The target was a bacterial ArsC family transcriptional regulator, or possibly one domain of it. The binding site covered its acidic N-terminal loop, the following strand and nearby loops and helices, including the C-terminal helix. The binder was an antibody Fv. All structures and binding effects described here were computed, not measured.

Target sequence: MDDNEFSYELRLIHKDNPKANEVREWMKKSGLDLKRFFNTNGKVFKELNLKVRWASLSEEELLSLLESDGMLHKRPVLVGDDFVLTGFKLAEWESKLKG

Starting design: VH: QVQLVQSGAEVKKPGSSVKVSCKASGGDFGDLIISWVRQAPGQGLEWMGWILPVDRATNYAQKFQGRVIITADESSNTAYMELNSLKSEDTAVYYCAKLGSTPGRYPGTLRLHGLDIWGQGTMVTVSS VL: DIVLTQTPLSLPVSLGDQASISCRSSQSSLLSNGRAQRHWYLQKPGQSPKLLIYKVSNRASGVPDRFSGSGSGTDFTLKISRVEAEDLGVYFCSQQDPLLRVTFGAGTKLELK

Structure prediction before any mutation:
Amino acid sequence: MDDNEFSYELRLIHKDNPKANEVREWMKKSGLDLKRFFNTNGKVFKELNLKVRWASLSEEELLSLLESDGMLHKRPVLVGDDFVLTGFKLAEWESKLKG
Amino acid sequence: QVQLVQSGAEVKKPGSSVKVSCKASGGDFGDLIISWVRQAPGQGLEWMGWILPVDRATNYAQKFQGRVIITADESSNTAYMELNSLKSEDTAVYYCAKLGSTPGRYPGTLRLHGLDIWGQGTMVTVSS
Amino acid sequence: DIVLTQTPLSLPVSLGDQASISCRSSQSSLLSNGRAQRHWYLQKPGQSPKLLIYKVSNRASGVPDRFSGSGSGTDFTLKISRVEAEDLGVYFCSQQDPLLRVTFGAGTKLELK
């Protein structure tokens, strides 16, 4: 290919909400727990009372919720060849990517 | 094609603040990653930070953390850079620039490149 | 923190000369070390910077094929096969990491002898 440099792709959640399998791949690639992909401070998260309900919902149920409503999704999402970054907590991300 | 047009030159006193605007036309403003870069007279380029308007996500250079605030107004397709507690060393031309992108490998993604479209620059002079 | 060291800082040429500008990354962190994009910008007198080469070797739209980029590891190079008058100005290398943070080199002024 004519790209001989590290590639990053911005995932435009608002235009095409991610499917459950896509998020599973992101969890594997990033090593992040599913909760890290949720906008836990967001309006929809609070309206669905997901803080209280979290422990009672399966991974499949949570992924289905995330797939059904992009407002639940933490943003931005940047996808690379061997990493996924979500949100913008810079120091936390630098620490994780050193490994 | 995206175009970026910036607000006019400003003269400020030390200790005050400046807010420079950057109006985008063309493209989908919410999806543009807008960076701010400054250049003091006779000096090189210095990155200050970026914003992704749709997500209101920002990242600031460490040097400017605590003094710079980058915002965006999607209704007017305008990004703003506010620099507080101005010093004479902040005298510079301030540019906005967008990150270039092409369609990504997956649906709903954009491949990101360098800063491909730049505003015309805004001279900010800080003097007593 | 990442530092980009450009050499030379001033490059006097005659029209028609070959020109070569180098940029070296300090390798200050894993995010910068092999996980960054590297670009070249040209700023002509009185103008905004323009993207010239992105991702080491890709010419931006409208950039003539006399400009080429190459590099590996921490080093990357811009070459101009035959300098023309419109090529004069200041060339900046840059590095962009996965957090989209940008570092610029100090610049190389390409000027007539």
């Amino acid at each position: 290919m004519d790209d001989n440099e590290f590639s990053y792709e911005l995932r435009l959640i608002h235009k095409d909400n991610p499917k459950a399998n896509e998020v599973r791949e992101w969890m594997k690639k990033s090593g992040l727990d599913l909760k890290r992909f949720f906008n836990t401070n967001g309006k929809v998260f609070k309206e669905l009372n997901l803080k209280v309900r979290w422990a009672s919902l399966s991974e499949e149920e949570l992924l289905s919720l995330l797939e059904s409503d992009g407002m639940l999704h933490k943003r931005p999402v940047l996808v690379g060849d061997d990493f996924v970054l979500t949100g913008f907590k810079l120091a936390e991300w630098e620490s994780k990517l050193k490994g | 094609q995206v175009q970026l047009v910036q607000s006019g030159a400003e003269v400020k006193k030390p200790g005050s603040s400046v807010k420079v605007s950057c109006k985008a036309s063309g493209g989908d403003f919410g999806d543009l990653i807008i960076s701010w870069v400054r250049q003091a007279p006779g000096q090189g380029l210095e990155w200050m930070g970026w914003i992704l308007p749709v997500d209101r996500a920002t990242n600031y250079a460490q040097k400017f953390q605590g003094r710079v605030i980058i915002t965006a107004d999607e209704s007017s397709n305008t990004a703003y850079m506010e620099l507080n507690s101005l010093k004479s060393e902040d005298t510079a031309v301030y540019y906005c620039a967008k990150l270039g992108s092409t369609p990504g490998r997956y649906p709903g993604t954009l491949r990101l490149h360098g800063l491909d479209i730049w505003g015309q620059g805004t001279m900010v002079t800080v003097s007593s | 923190d990442i530092v980009l060291t450009q050499t030379p800082l001033s490059l006097p040429v005659s029209l028609g000369d070959q020109a070569s500008i180098s940029c070296r990354s300090s390798q200050s962190s894993l995010l910068s070390n092999g996980r960054a994009q590297r670009h070249w910008y040209l700023q002509k007198p009185g103008q905004s910077p323009k993207l010239l080469i992105y991702k080491v070797s890709n010419r931006a739209s409208g950039v003539p094929d006399r400009f080429s980029g190459s590099g590996s590891g921490t080093d990357f190079t811009l070459k101009i096969s035959r300098v023309e008058a419109e090529d004069l100005g200041v060339y900046f290398c840059s590095q962009q990491d996965p957090l989209l943070r940008v570092t610029f080199g100090a610049g190389t002024k390409l000027e007539l002898k």

Binder residues are labelled HC (heavy chain) or LC (light chain), and unlabelled residues belong to the target. Numbering runs sequentially along each chain.

## Design 1

The first mutations were HC L112F and LC R35L. HC L112 had packed against L10 and shared a backbone hydrogen bond with Y8, while LC R35 contacted F6, Y8 and D82. Per the model, the pair greatly lowered affinity, so the starting design was kept. The phenylalanine touched only L10, and the leucine traded a salt bridge with D82 for packing on F83 and L97. Either change could have been responsible.

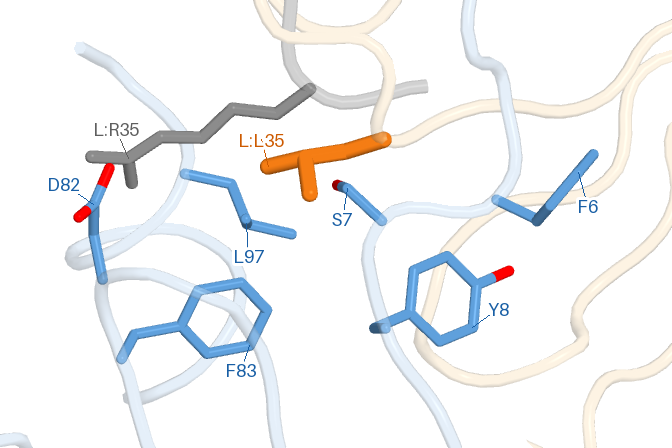
LC R35L near D82, F83 and L97, with the old side chain gray, the new one orange and target residues blue. In every panel, a dashed line is a polar contact in that particular model; the text counts only contacts that most of the models share.

## Design 2

HC R105K and HC G108S altered CDR-H3, where the arginine formed salt bridges with E9 and D81 and the glycine bonded to the L12 backbone. Here predicted binding rose, and both mutations were carried forward. The lysine kept only the D81 bridge, while the serine added packing on R11 and a hydrogen bond to D16. Its hydroxyl plausibly supplied a polar contact that glycine could not.

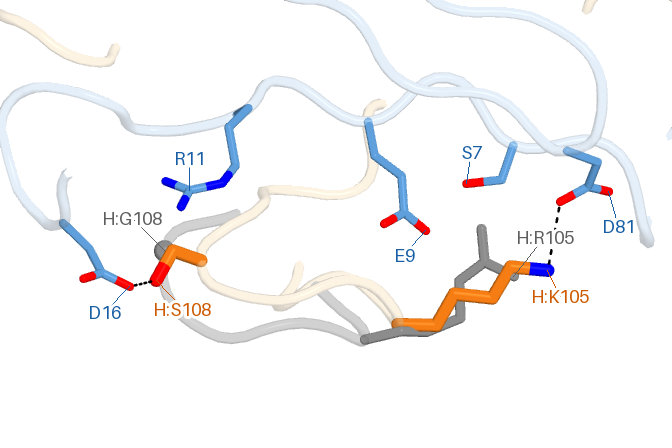
HC G108S and HC R105K with E9, R11, D16 and D81.

## Design 3

HC D55L replaced a salt-bridge partner of R75, and HC P107D replaced a residue with a backbone hydrogen bond to R11. With these adopted, the target was expected to be held far more weakly, so Design 2 stood. The model could not place the binder reliably. Losing the charge pair, or bringing an acid near D16, may have contributed.

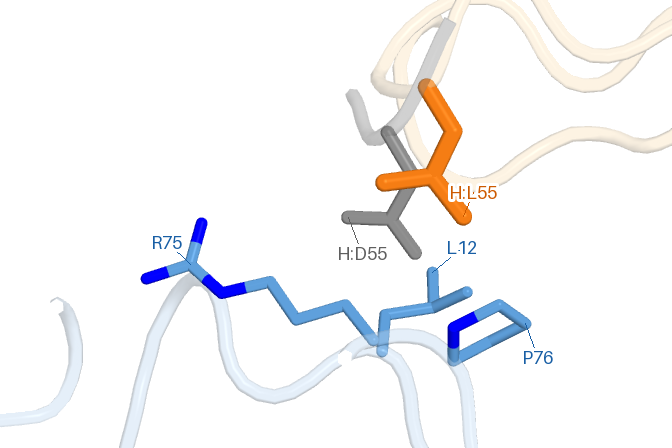
HC D55L beside L12, R75 and P76.

## Design 4

LC S29L and LC L30Y changed CDR-L1, where the serine had grazed G99 and the leucine had no lasting contact. Against the best design so far, predicted binding was about the same, and neither mutation was kept. Neither new side chain engaged the target, suggesting that these positions lay outside the main interface.

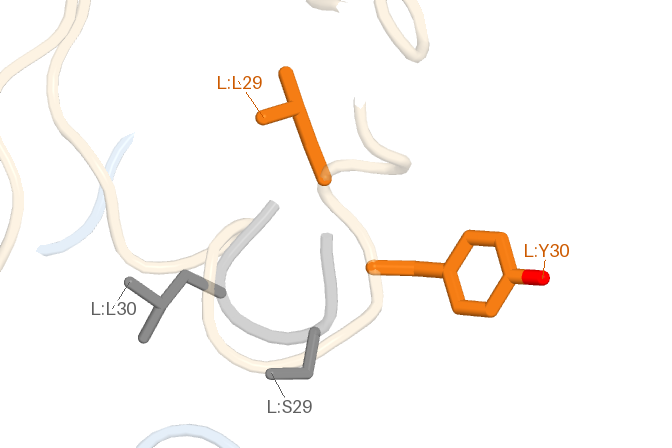
LC S29L and LC L30Y, with the old binder overlaid on the new pose and no target residue close enough to draw.

## Design 5

HC P107R and HC T109Y came next. The proline had bonded to R11 through the backbone, and the threonine lay against E9, L10 and R11. The prediction was enhanced binding, and this became the best design so far. The arginine formed a salt bridge with D16, while the tyrosine packed on E9, R11, E22 and V79 and hydrogen-bonded to E22. The longer side chains apparently reached enough new partners to outweigh the lost bridge between HC K105 and D81.

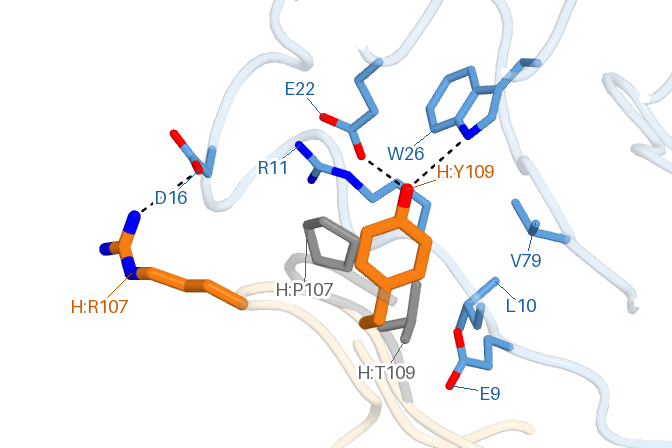
HC T109Y and HC P107R with R11, D16, E22 and V79.

## Design 6

HC L112F, at the contact with Y8 and L10, was now paired with LC S29Y, at a position making no stable contact. According to the model, affinity fell sharply, and both were discarded. The tyrosine only brushed K98, and the phenylalanine again lacked the Y8 hydrogen bond. As the mutation shared with Design 1, HC L112F was the likelier cause, perhaps because its ring fitted poorly.

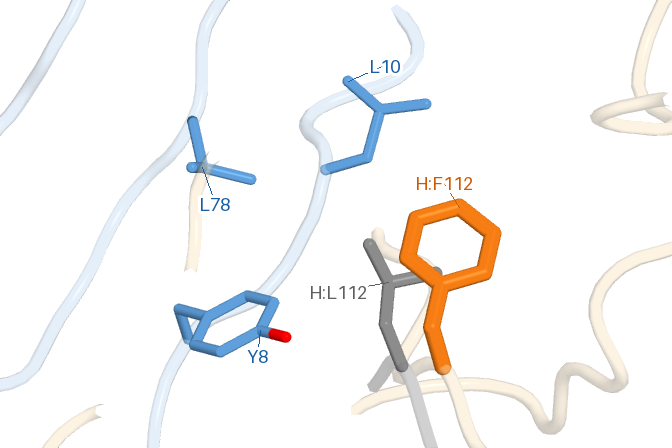
HC L112F among Y8, L10 and L78.

## Design 7

HC Y109G removed the ring spanning E9, R11, E22 and V79, and LC R35N replaced the partner of F6, F83 and D82. Computed binding dropped, leaving Design 5 in place. The glycine hardly touched the strand, and the asparagine contacted Y8 and F83 without bridging to D82. Lost packing and lost charge pairing were both plausible causes.

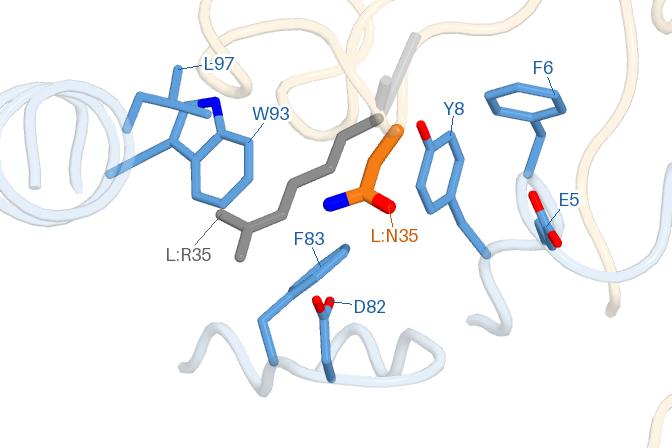
LC R35N near Y8, D82 and F83.

## Design 8

LC R38Q and LC K55T removed two positive charges. The arginine had no persistent contact, and the lysine lightly touched N4 through S7. With these changes the target was predicted to be held more weakly, so they were dropped. Neither replacement engaged the target, and LC Q37 lost its hydrogen bond to F6. Direct contacts explained little, although attraction to the acidic N-terminus may have weakened.

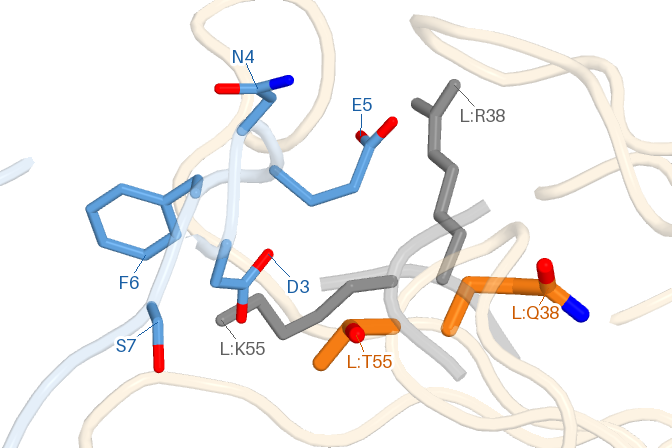
LC K55T and LC R38Q beside D3, N4, E5, F6 and S7.

## Design 9

HC D31N altered a residue touching L12, H14 and K15, and HC K105S altered one with a backbone hydrogen bond to E9. The pair was predicted to give a poorer binder than Design 5 and was set aside. The serine added a hydrogen bond to E9. The asparagine preserved the L12 and H14 contacts but lost the K15 salt bridge, suggesting that the charge mattered.

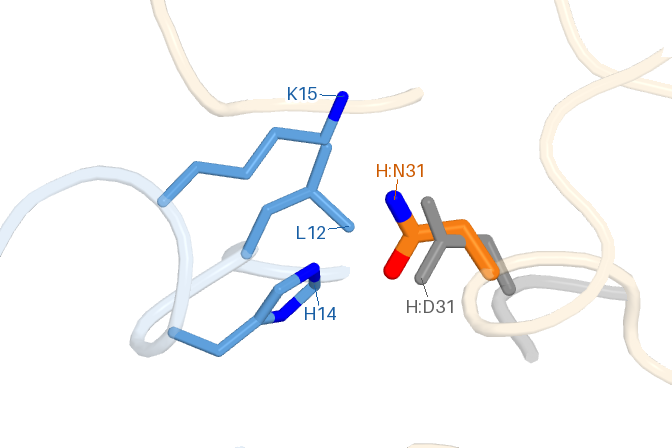
HC D31N with L12, H14 and K15.

## Design 10

HC K105R restored the original arginine at the E9 contact, and LC L99V shortened a side chain resting on W93 and L97. The model called this an improvement in binding, making it the best design so far. The arginine regained the D81 salt bridge, and the valine packed on L90, W93, E94 and K98. The pose shifted, bringing HC A57 onto F88 and moving HC L112 from Y8 and L10 to F6. The compact valine may have seated better on the helix, though its effect was not isolated.

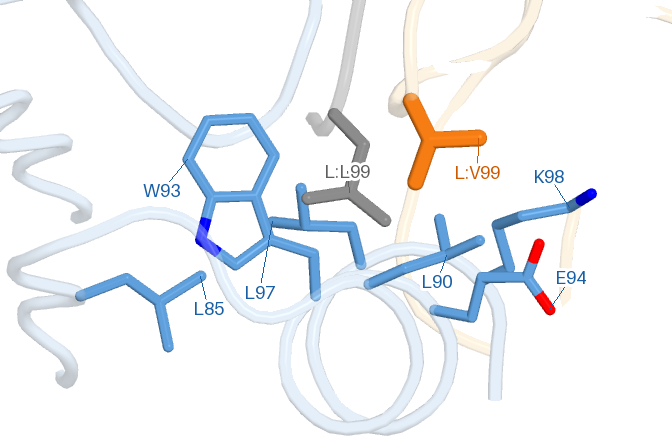
LC L99V against L90, W93, E94 and K98.

## Design 11

HC L110R replaced a leucine that packed on L12 and paired with the L10 backbone, while LC V99L reversed the change at the helix. Modelled affinity decreased greatly, and Design 10 was retained. The arginine kept the old contacts but put a positive charge near K15, probably causing repulsion. The leucine reached F88 but left E94 and K98, and the pose moved.

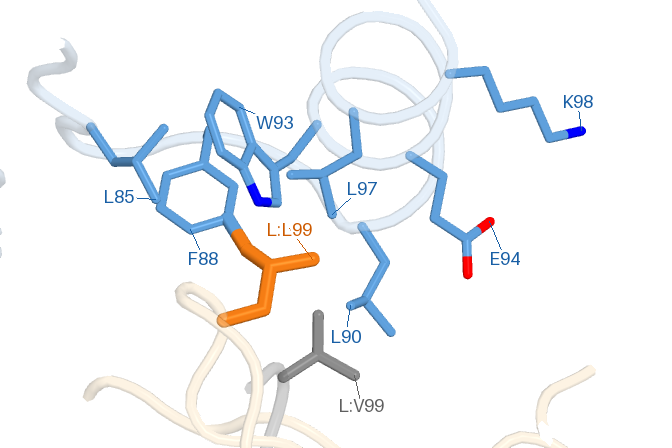
LC V99L near F88, L90, W93, E94 and K98.

## Design 12

HC L112V shortened the side chain on F6, and LC S29Y enlarged one with no regular partner. Here predicted binding fell steeply, so neither was adopted. In a shifted pose, the tyrosine reached L97 and the valine recovered the Y8 backbone bond, while HC W50 and HC A57 left F88. That bond evidently did not ensure a favorable result, and leucine's shape may have mattered more.

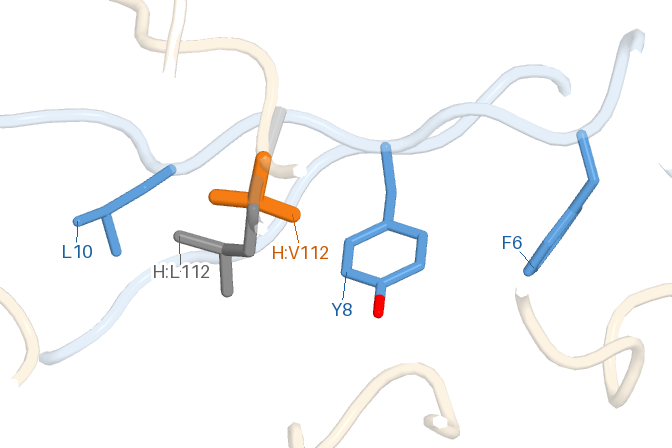
HC L112V with F6, Y8 and L10.

## Design 13

HC R107Q replaced the salt-bridge partner of D16, and LC N33S replaced a residue contacting S95, K98 and G99. The target was expected to be held about equally tightly, and Design 10 stayed. The glutamine only skimmed D16, and the serine made no lasting contact. The lost interactions may have been exposed to solvent and worth little.

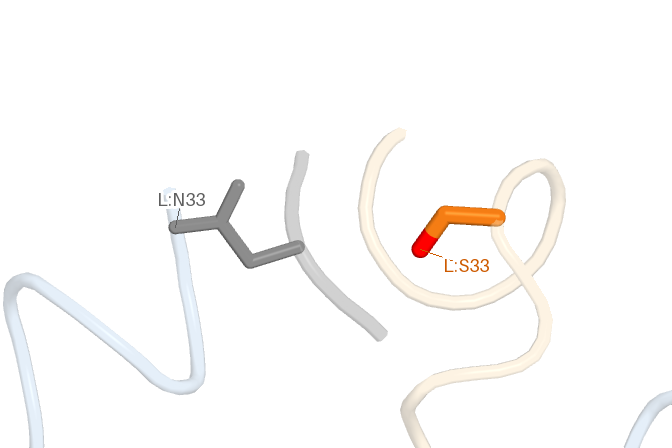
LC N33S, with the old binder overlaid on the new pose and no target residue near enough to show.

## Design 14

HC L110I changed the residue paired with L10 and packed on L12, while LC D97T removed a salt-bridge partner of K98. Against the best design so far, the predicted binder was much poorer and was not kept. The isoleucine retained its contacts, the threonine packed on W93, and the pose shifted. The missing salt bridge was one possible cause, and isoleucine's branching near the backbone another.

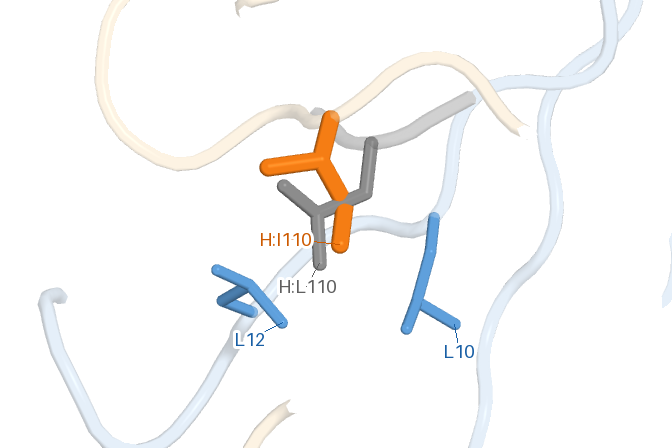
HC L110I beside L10 and L12.

## Design 15

LC N33M and LC L100M replaced residues touching the target's C-terminus and F6, respectively. The prediction was reduced binding, so both were dropped. LC M33 had no stable partner, and LC M100 lay on Y8 and L78 in an altered pose. Since Design 13 had tolerated losing the LC N33 contacts, disturbed packing around F6 seemed the likelier explanation.

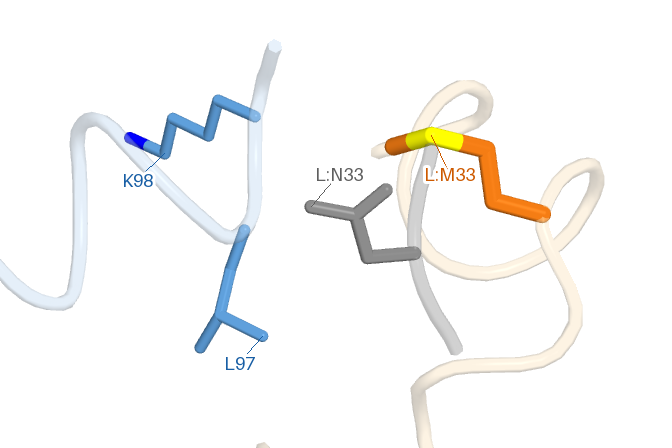
LC N33M near L97 and K98, with the old binder overlaid on the new pose.

## Design 16

HC Y109I replaced the broadly packed tyrosine, which now hydrogen-bonded to both E22 and W26. LC R35H replaced an arginine resting on D3 and N4. Per the model, affinity dropped substantially, and Design 10 remained. The histidine contacted D82 and F83, while the isoleucine touched only E9. As in Design 7, losing tyrosine's reach and hydroxyl was a likely cost, but LC R35 had changed both times too.

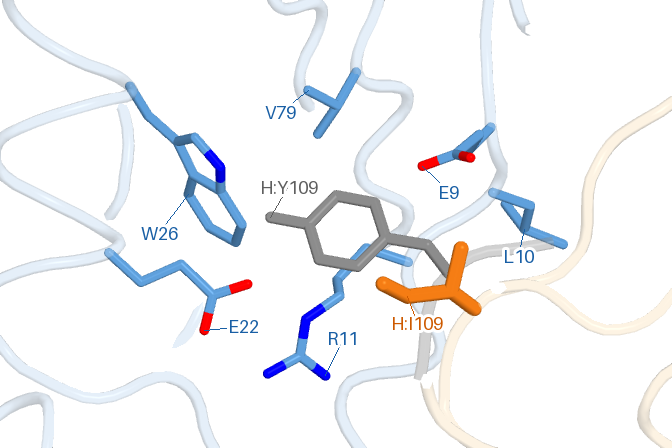
HC Y109I with E9, R11, E22, W26 and V79.

## Design 17

HC R107E reversed the charge facing D16, and LC S29E added an acid at a position without a steady partner. Computed binding declined, and neither was carried forward. HC E107 only grazed K15, LC E29 remained unengaged, and the pose shifted. Glutamine had been tolerated at HC position 107, so repulsion from D16 fitted better than loss of the salt bridge alone.

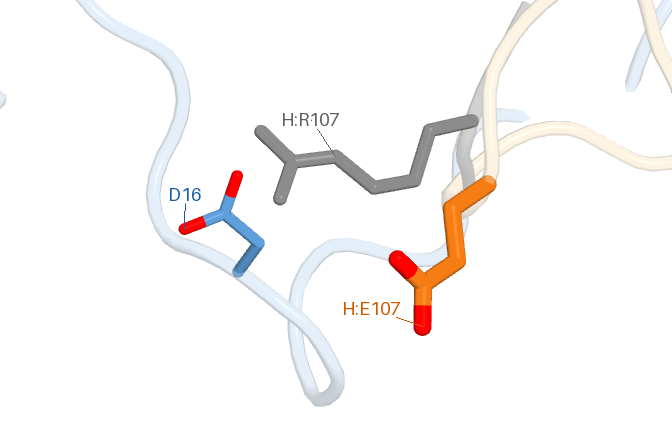
HC R107E near D16.

## Design 18

HC D31E lengthened the acid contacting L12, H14 and K15, and LC R35E reversed the charge beside D3 and N4. The target was predicted to be held far more weakly, and both were discarded. As the pose moved, HC E31 kept only L12 and LC E35 lost contact. Aspartate's length probably suited H14 and K15, and the acidic N-terminus may have repelled LC E35.

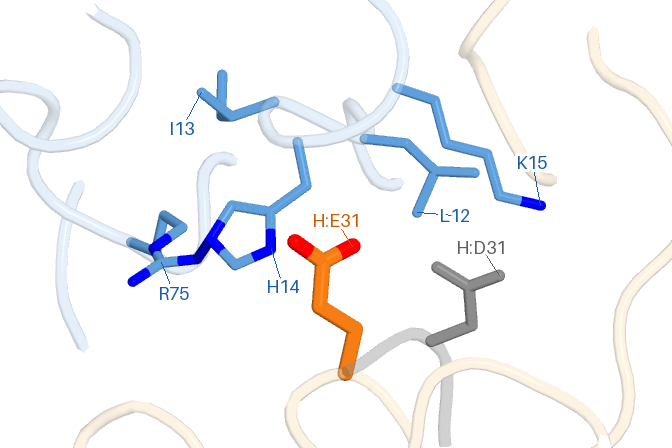
HC D31E with L12, H14 and K15.

## What the target favored

Design 10 was the best overall, with a confidently modelled interface and far better predicted binding than the start. It carried HC P107R, HC G108S, HC T109Y and LC L99V.

Final design: VH: QVQLVQSGAEVKKPGSSVKVSCKASGGDFGDLIISWVRQAPGQGLEWMGWILPVDRATNYAQKFQGRVIITADESSNTAYMELNSLKSEDTAVYYCAKLGSTPGRYRSYLRLHGLDIWGQGTMVTVSS VL: DIVLTQTPLSLPVSLGDQASISCRSSQSSLLSNGRAQRHWYLQKPGQSPKLLIYKVSNRASGVPDRFSGSGSGTDFTLKISRVEAEDLGVYFCSQQDPVLRVTFGAGTKLELK

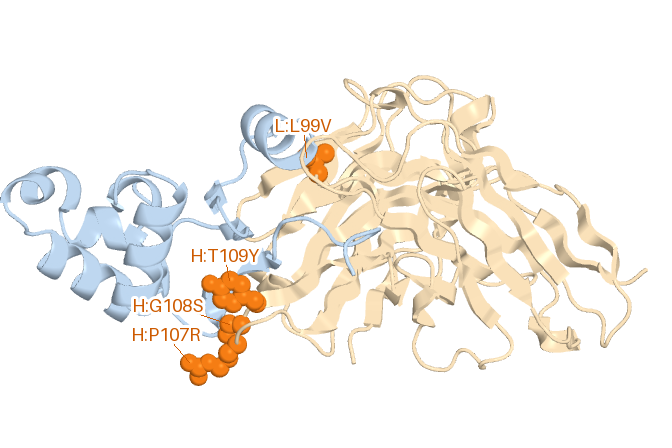
The final complex, with the target pale blue, the binder pale orange and side chains that differ from the start shown as orange spheres.

Because mutations came in pairs, preferences at single positions remained inferences. The predictions favored a CDR-H3 running along the target's strand, with serine at HC 108 facing D16, tyrosine at HC 109 reaching E22 and W26, and leucines at HC 110 and HC 112 covering L12 and F6. Basic residues at HC 105 and HC 111 complemented D81 and E9, while HC 107 accepted arginine or neutral glutamine.

Around that loop, the predictions favored aspartates at HC 31 and LC 97 for K15 and K98, a compact valine at LC 99 against W93, leucine at LC 100 on F6, and basic light-chain residues near the acidic N-terminus. They argued against acids at HC 107 or LC 35, a positive charge at HC 110 near K15, and replacing HC D55, HC Y109 or HC L112. Larger side chains at LC 29 and LC 30 offered no predicted gain.